The target is small ribosomal subunit protein uS7.

Target sequence: MSRRKQAKKRDVLPDSKFNDIIVTKFINGLMVDGKKSVAENIFYSAIEEIEKETNESGYEIFKRAMENVKPQVEVRSRRIGGATYQVPVEVRKERQQTLAIRWLVKYTRDRKEYGMILKLKKELIAAANNEGGSIKKKDDTYKMAEANRAFAHYKW

Starting minibinder: SKEKIKEIIAELAEAAKKAKSEKEAVESLKSHAAELKRRYPGYEPAIEFLLQNAIAKVREIAAERKRRSQ

Backbone model:
Amino acid sequence: MSRRKQAKKRDVLPDSKFNDIIVTKFINGLMVDGKKSVAENIFYSAIEEIEKETNESGYEIFKRAMENVKPQVEVRSRRIGGATYQVPVEVRKERQQTLAIRWLVKYTRDRKEYGMILKLKKELIAAANNEGGSIKKKDDTYKMAEANRAFAHYKW
Amino acid sequence: SKEKIKEIIAELAEAAKKAKSEKEAVESLKSHAAELKRRYPGYEPAIEFLLQNAIAKVREIAAERKRRSQ
């Protein structure tokens, strides 16, 4: 529940390995039940596994995945005449990062492989190549936005 | 992508125009949307969105005609 004053945006500290605030934010997004050390192990182990598989910096793969997933448009539910519709809206830059983390974590968890380390490795590699559930979510959102715009201009 | 969206809209609009009643138009729109989802993989969310808007439009037109005929 919100406090009596608007919460001051607290500084998120950079992670200890890459000195990157985005890594800390991603780890926080992975965290379940406040178990930060479990989320850290999942993230850093996945980065190592990515490096073994790709022979590239796992950190660079992670950054590419994040950038690829960032949406400029999202959909929000609107209630119109008793029905609930998906309506596309423009996304501010800071929220683009938040959505990218949220989608990467969600579609990692939705994967069918055994164990979070393997799931995260595969989703990050896929997203870095513009593939996977996170990218599909972004693409579906963009197709809905395009359809909305085209339908509004069509003469029936 | 843009071309595919235009093709989908045109097919739905044509199906609605050929129908002889509001009920037939809605049924035809649903049938064509199902086929379009098979023909355009990856566009299922966009096609469902377009279907609902097309149904709403058909019902709006039918209601307007009824008011004008009174």

Every structure and every change in binding described here is computed, not measured.

The first variant, A16V/Q52E, ranks about level with the starting design. In the binder's first helix, valine turns the glancing contact of Ala16 with target Trp156 into real packing. In the third helix, Glu52 just reaches target Gln86, where the glutamine had no lasting partner. These small additions bring no net gain, and neither edit is kept.

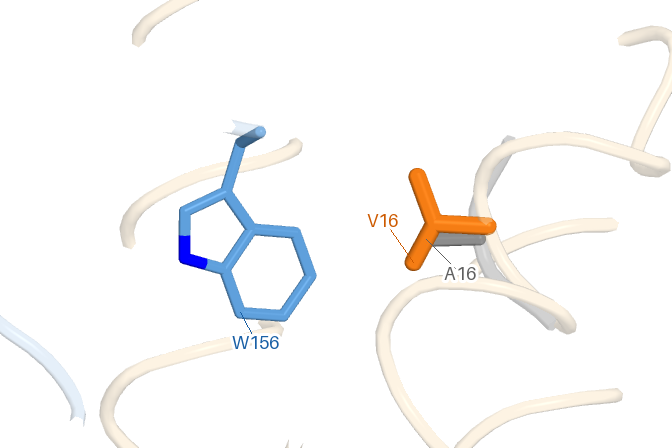
A16V beside target Trp156, with the old side chain in gray, the new one in orange and the target in blue. Dashes in these pictures mark polar contacts in a single prediction; the description keeps to bonds found in a majority of the models.

K2R/A16F/G42P is expected to reduce affinity sharply. In the starting binder, Lys2 and Ala16 only graze target Glu146 and Trp156, respectively, while the backbone of loop residue Gly42 hydrogen bonds to target Lys143. The variant has no reliable bound arrangement. Proline could distort the loop that makes this bond, or phenylalanine could crowd the tryptophan, but the three edits cannot be separated.

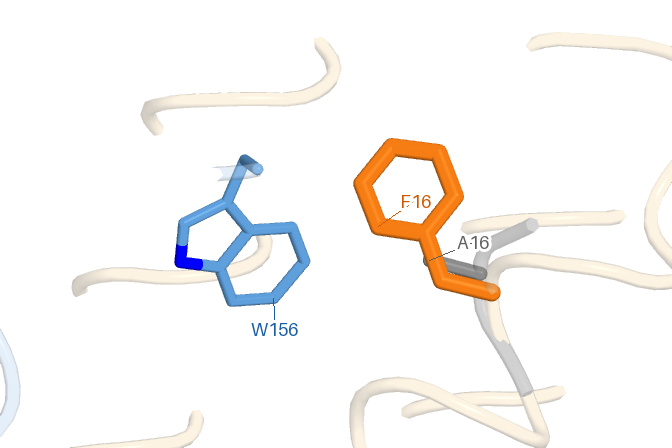
A16F shown with target Trp156.

A46R, on its own, ranks far lower than the start. Binder Ala46 sits early in the third helix and lies against target Lys143, and with arginine there the complex can no longer be modelled with confidence. A long, positively charged side chain is probably a poor match for a close approach to a lysine, on grounds of both size and charge.

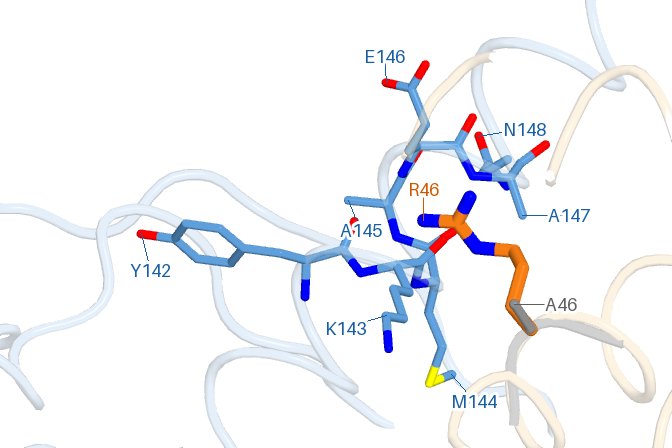
A46R against the target stretch from Tyr142 to Asn148.

N53Y comes out behind in the prediction. Binder Asn53, further along the third helix, rests on target Phe151. A tyrosine might in principle stack on that ring, but the variant's placement is too uncertain to show any such contact. The site may simply lack room for a second ring.

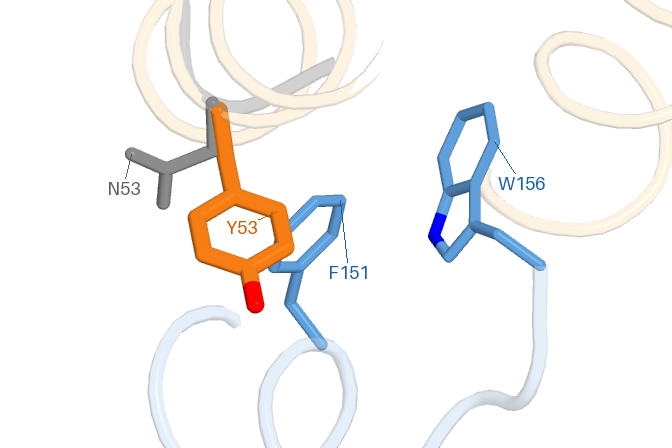
N53Y near target Phe151 and Trp156.

The pair I9R/L50V is predicted to be very harmful. Binder Ile9, on the first helix, covers target Ala150, Phe151 and Tyr154, while binder Leu50, on the third, meets target Ala147 and Phe151. The two helices thus share one hydrophobic patch. No dependable complex emerges after the edits. Putting a charge into that patch and shortening the leucine could each be costly, and their shares are unknown.

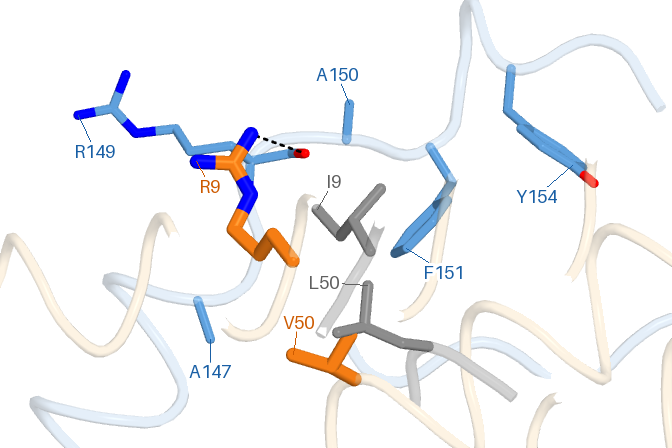
I9R and L50V with target Ala147, Arg149, Ala150, Phe151 and Tyr154.

With A46Y, the design again falls far behind the start. The contact between binder Ala46 and target Lys143 gives way to a model with no settled binding mode. Since neutral tyrosine fares much as arginine does, charge alone is an unlikely explanation. More probably the helix lies so close to the target here that a large side chain cannot fit.

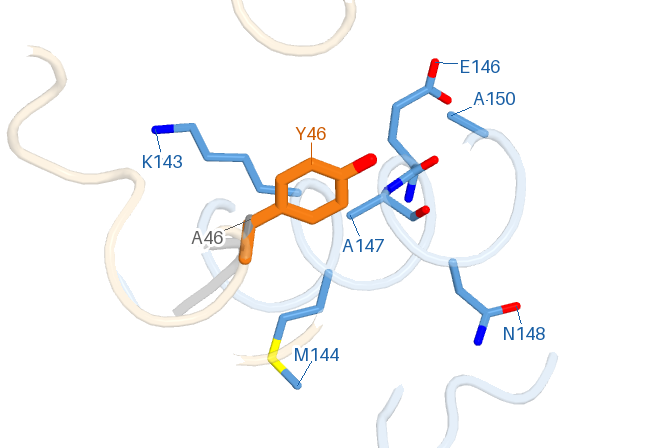
A46Y among target Lys143, Met144, Glu146, Ala147, Asn148 and Ala150.

A13H is expected to enhance affinity and becomes the running best. Binder Ala13, in the first helix, already touches Tyr154 and Trp156 in the target's C-terminal tail. Histidine keeps both contacts, adds packing against target Lys155 and hydrogen bonds to that residue's backbone. Elsewhere, binder Ala16 and Ile61 settle against target Trp156, and binder Asn53 against target Gln86. The imidazole seems to suit this tail because it offers a flat face to aromatic neighbours and a polar edge to exposed backbone.

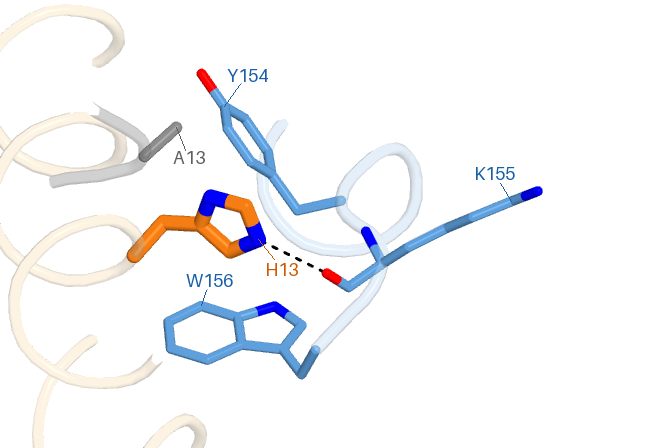
A13H with target Tyr154, Lys155 and Trp156.

Y43F/A54L ranks far below the new running best. In the binder's loop, residue 43 lies against target Lys143 with or without its hydroxyl. In the third helix, Leu54 keeps the alanine's contact with target Trp156 and also reaches target Phe151, but binder Leu50 loses its hold on that same ring. The larger side chain may be displacing a useful neighbour, although this pair alone cannot assign the loss to either edit.

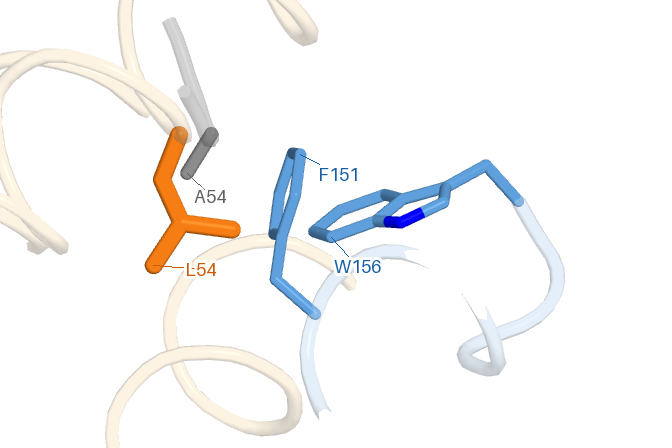
A54L next to target Phe151 and Trp156.

A10I/H13V is predicted to be harmful. Binder Ile10 leans on target Tyr154, which the alanine only brushed. Binder Val13 still meets target Tyr154 and Trp156, but gives up both the packing and the hydrogen bond with target Lys155. New contacts appear too: binder Ile9 and Ala54 reach target Phe151, and binder Asn53 hydrogen bonds to target Asn148. They do not compensate, and given the earlier gain from histidine, its removal is the likelier cause.

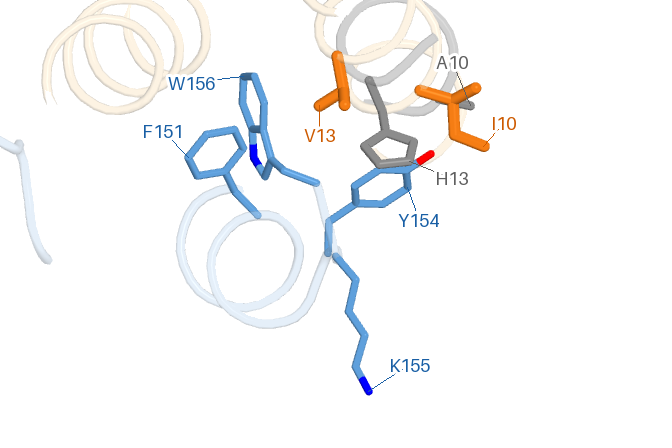
H13V and A10I alongside target Phe151, Tyr154, Lys155 and Trp156.

For L12N/K17R, the prediction is a large drop in affinity. Both positions lie on the binder's first helix at the fringe of the interface. Leu12 skims target Trp156, whereas Asn12 skims target Phe151 and Tyr154, and Arg17 loses the lysine's faint contact with target Lys155 and Trp156.

The larger changes are indirect. Binder His13 and Ala16 come off target Trp156 and binder Ile9 leaves target Tyr154, while binder Ile9, Ala25 and Ala54 pick up target Ala147, Trp156 and Phe151, respectively. Perhaps the leucine supports the helix packing that holds the target's tail in place, a job for which polar asparagine is poorly suited.

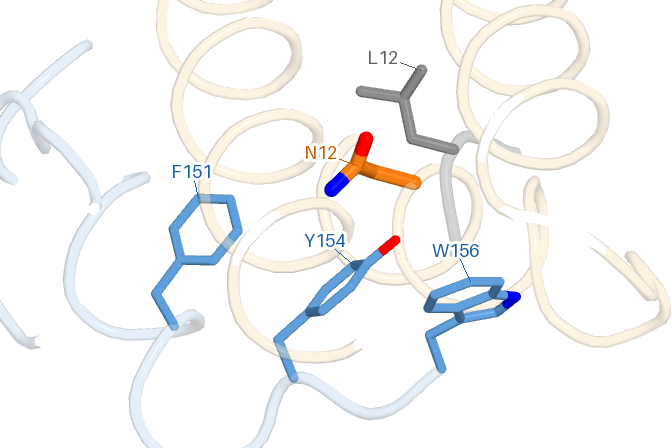
L12N with target Phe151, Tyr154 and Trp156.

Y43D/K57L comes out far behind. In the running best, binder Tyr43 lies against target Lys143 and binder Lys57, on the third helix, against target Trp156. The variant cannot be placed reliably, so there is no evidence that aspartate forms a salt bridge with the target lysine. Losing the ring could matter, as could exchanging a flexible chain that can lie along an indole for a branched one.

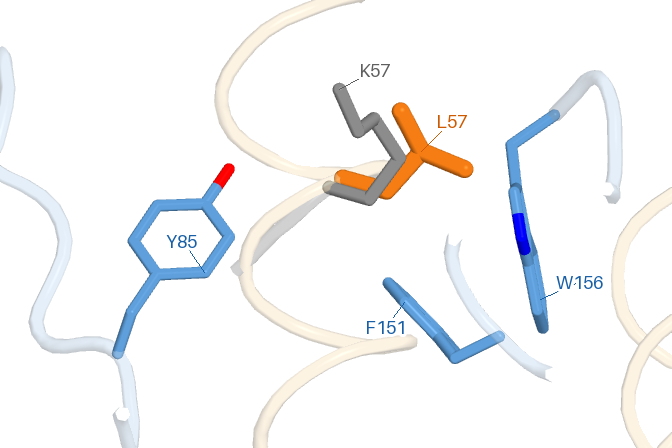
K57L amid target Tyr85, Phe151 and Trp156.

A10S/F49L ranks higher, and both edits are carried forward. Binder residue 10 remains only marginally in touch with target Tyr154. On the binder's third helix, Leu49 retains the phenylalanine's contacts with target Gln86, Met144, Ala147 and Asn148, dropping only Val75. Binder Ile9 gains target Phe151, binder Pro45 gains target Met144, and binder His13 moves its hydrogen bond from the backbone of target Lys155 to Tyr154. Meanwhile binder Ala16 and Asn53 let go of target Trp156 and Gln86, respectively. The smaller leucine may allow the helix to seat better, but the serine could also contribute.

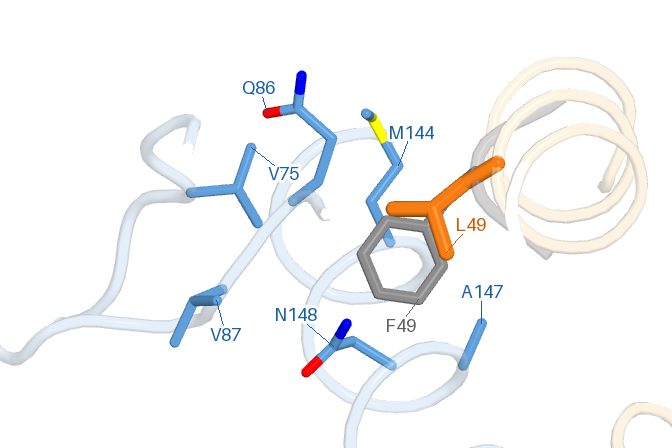
F49L surrounded by target Val75, Gln86, Val87, Met144, Ala147 and Asn148.

N53A is expected to reduce affinity greatly. Binder Asn53 now touches both target Tyr85 and Phe151, linking a strand to the helix, and trimming it to a methyl group leaves no trustworthy bound model. Tyrosine also ranks lower here, so the position appears to favor a medium-sized side chain, possibly a polar one.

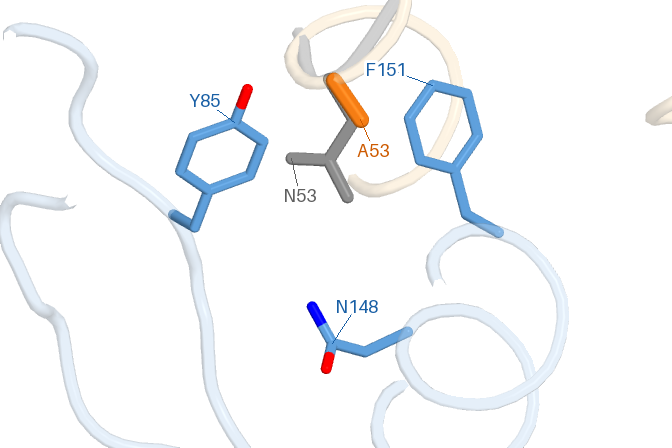
N53A with target Tyr85, Asn148 and Phe151.

Y43F/A54S/A56I comes out ahead in the prediction and takes over as the running best. Binder Phe43 preserves the contact with target Lys143. Binder Ser54 stays on target Trp156 but no longer touches Phe151. Further along the third helix, Ile56 extends the alanine's contact with target Tyr85 to include Ala83. That extra hydrophobic cover on the strand is a plausible source of the gain, though no edit is isolated. Because Y43F is tolerated here, A54L looks the more likely cause of the earlier Y43F/A54L loss.

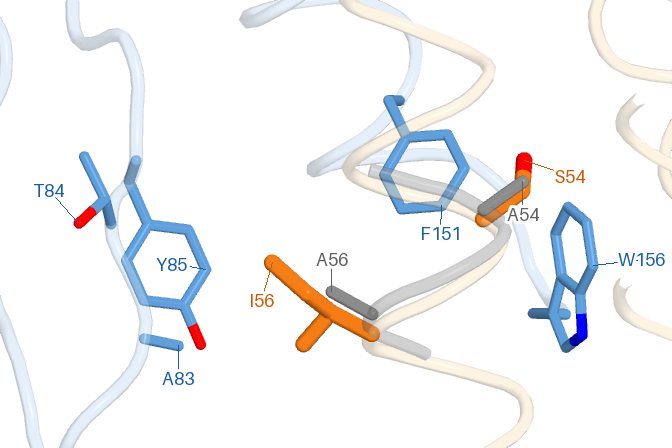
A56I and A54S with target Ala83, Thr84, Tyr85, Phe151 and Trp156.

F43L/I56V ranks lower. Binder Leu43 hardly reaches target Lys143, against which the phenylalanine rested. Binder Val56 still meets target Ala83 and Tyr85, and binder Lys57 adds a contact with target Phe151. The weakened loop contact is the most visible cost, but valine's missing carbon may also count.

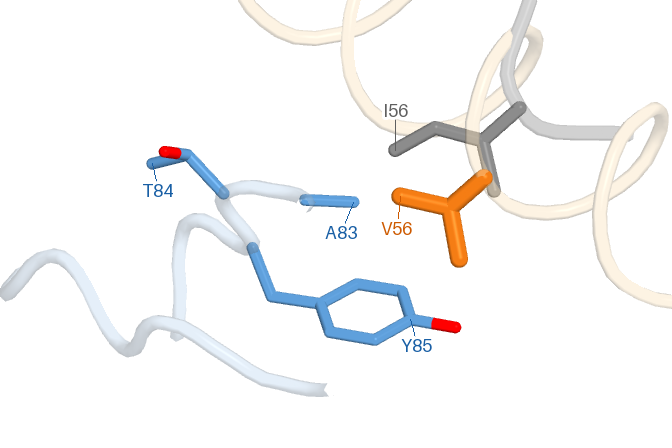
I56V against target Ala83, Thr84 and Tyr85.

The single edit F43Q is predicted to be strongly harmful. Glutamine in the binder's loop makes no persistent contact with the target, so the packing against target Lys143 disappears, and binder Ile5 also parts from target Glu146. An aromatic ring probably gives the lysine a broad surface to lie on, and it may help to position the binder's first helix as well.

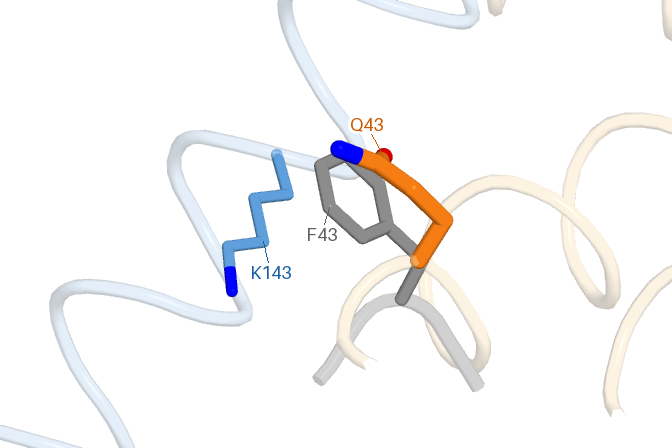
F43Q beside target Lys143.

S10M leaves predicted affinity essentially unchanged and is not kept. Binder Met10 makes full contact with target Tyr154, which serine only grazes, yet the added packing earns nothing. The contacts do not explain why.

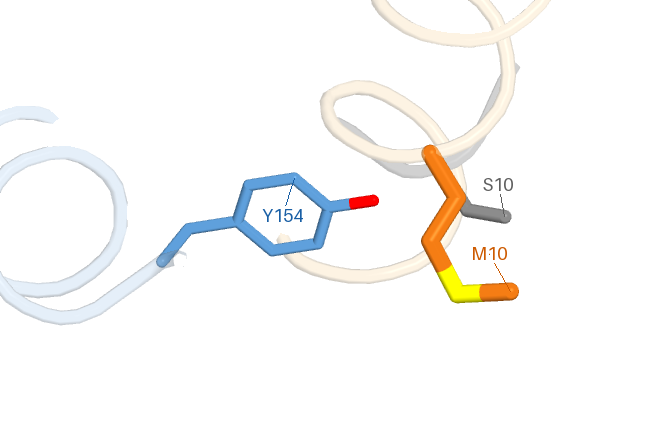
S10M beside target Tyr154.

The best design overall is therefore the one carrying A10S/A13H/Y43F/F49L/A54S/A56I. It ranks far higher than the start, and its interface is modelled with confidence.

Final sequence: SKEKIKEIISELHEAAKKAKSEKEAVESLKSHAAELKRRYPGFEPAIELLLQNSIIKVREIAAERKRRSQ

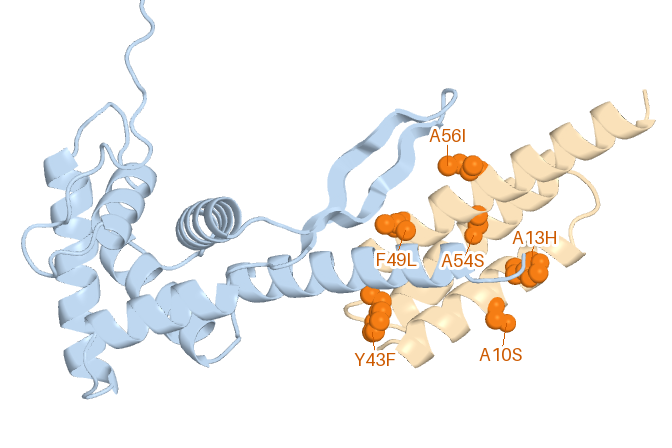
The final complex, with the target in pale blue, the binder in pale orange and the side chains that differ from the start as orange spheres.

The predictions favor a binder that lays two helices along the target helix from Asp140 to Phe151, while holding both the aromatic tail and the nearby strand. At the centre, they favor aliphatic side chains, with binder Ile5, Ile9, Leu49 and Leu50 around target Ala147 and Phe151. The tail is best served by binder His13, which can both pack and hydrogen bond, together with Lys57 and a small residue at 54 against target Trp156. On the strand, binder Ile56 covers target Ala83 and Tyr85. Target Lys143 is met by three binder features: the backbone of Gly42, an aromatic ring at 43 and the small Ala46.

In the binder, the predictions disfavor bulk at 46 and probably at 54, loss of the ring at 43, and either a much larger or a much smaller residue in place of Asn53. Charge at 9, proline at 42 and a polar residue at 12 are also suspect, though each appears only alongside other edits. Extra hydrophobic packing at binder positions 10 and 16 shows no predicted benefit, so a close fit at the central positions seems to matter more than added contact at the rim.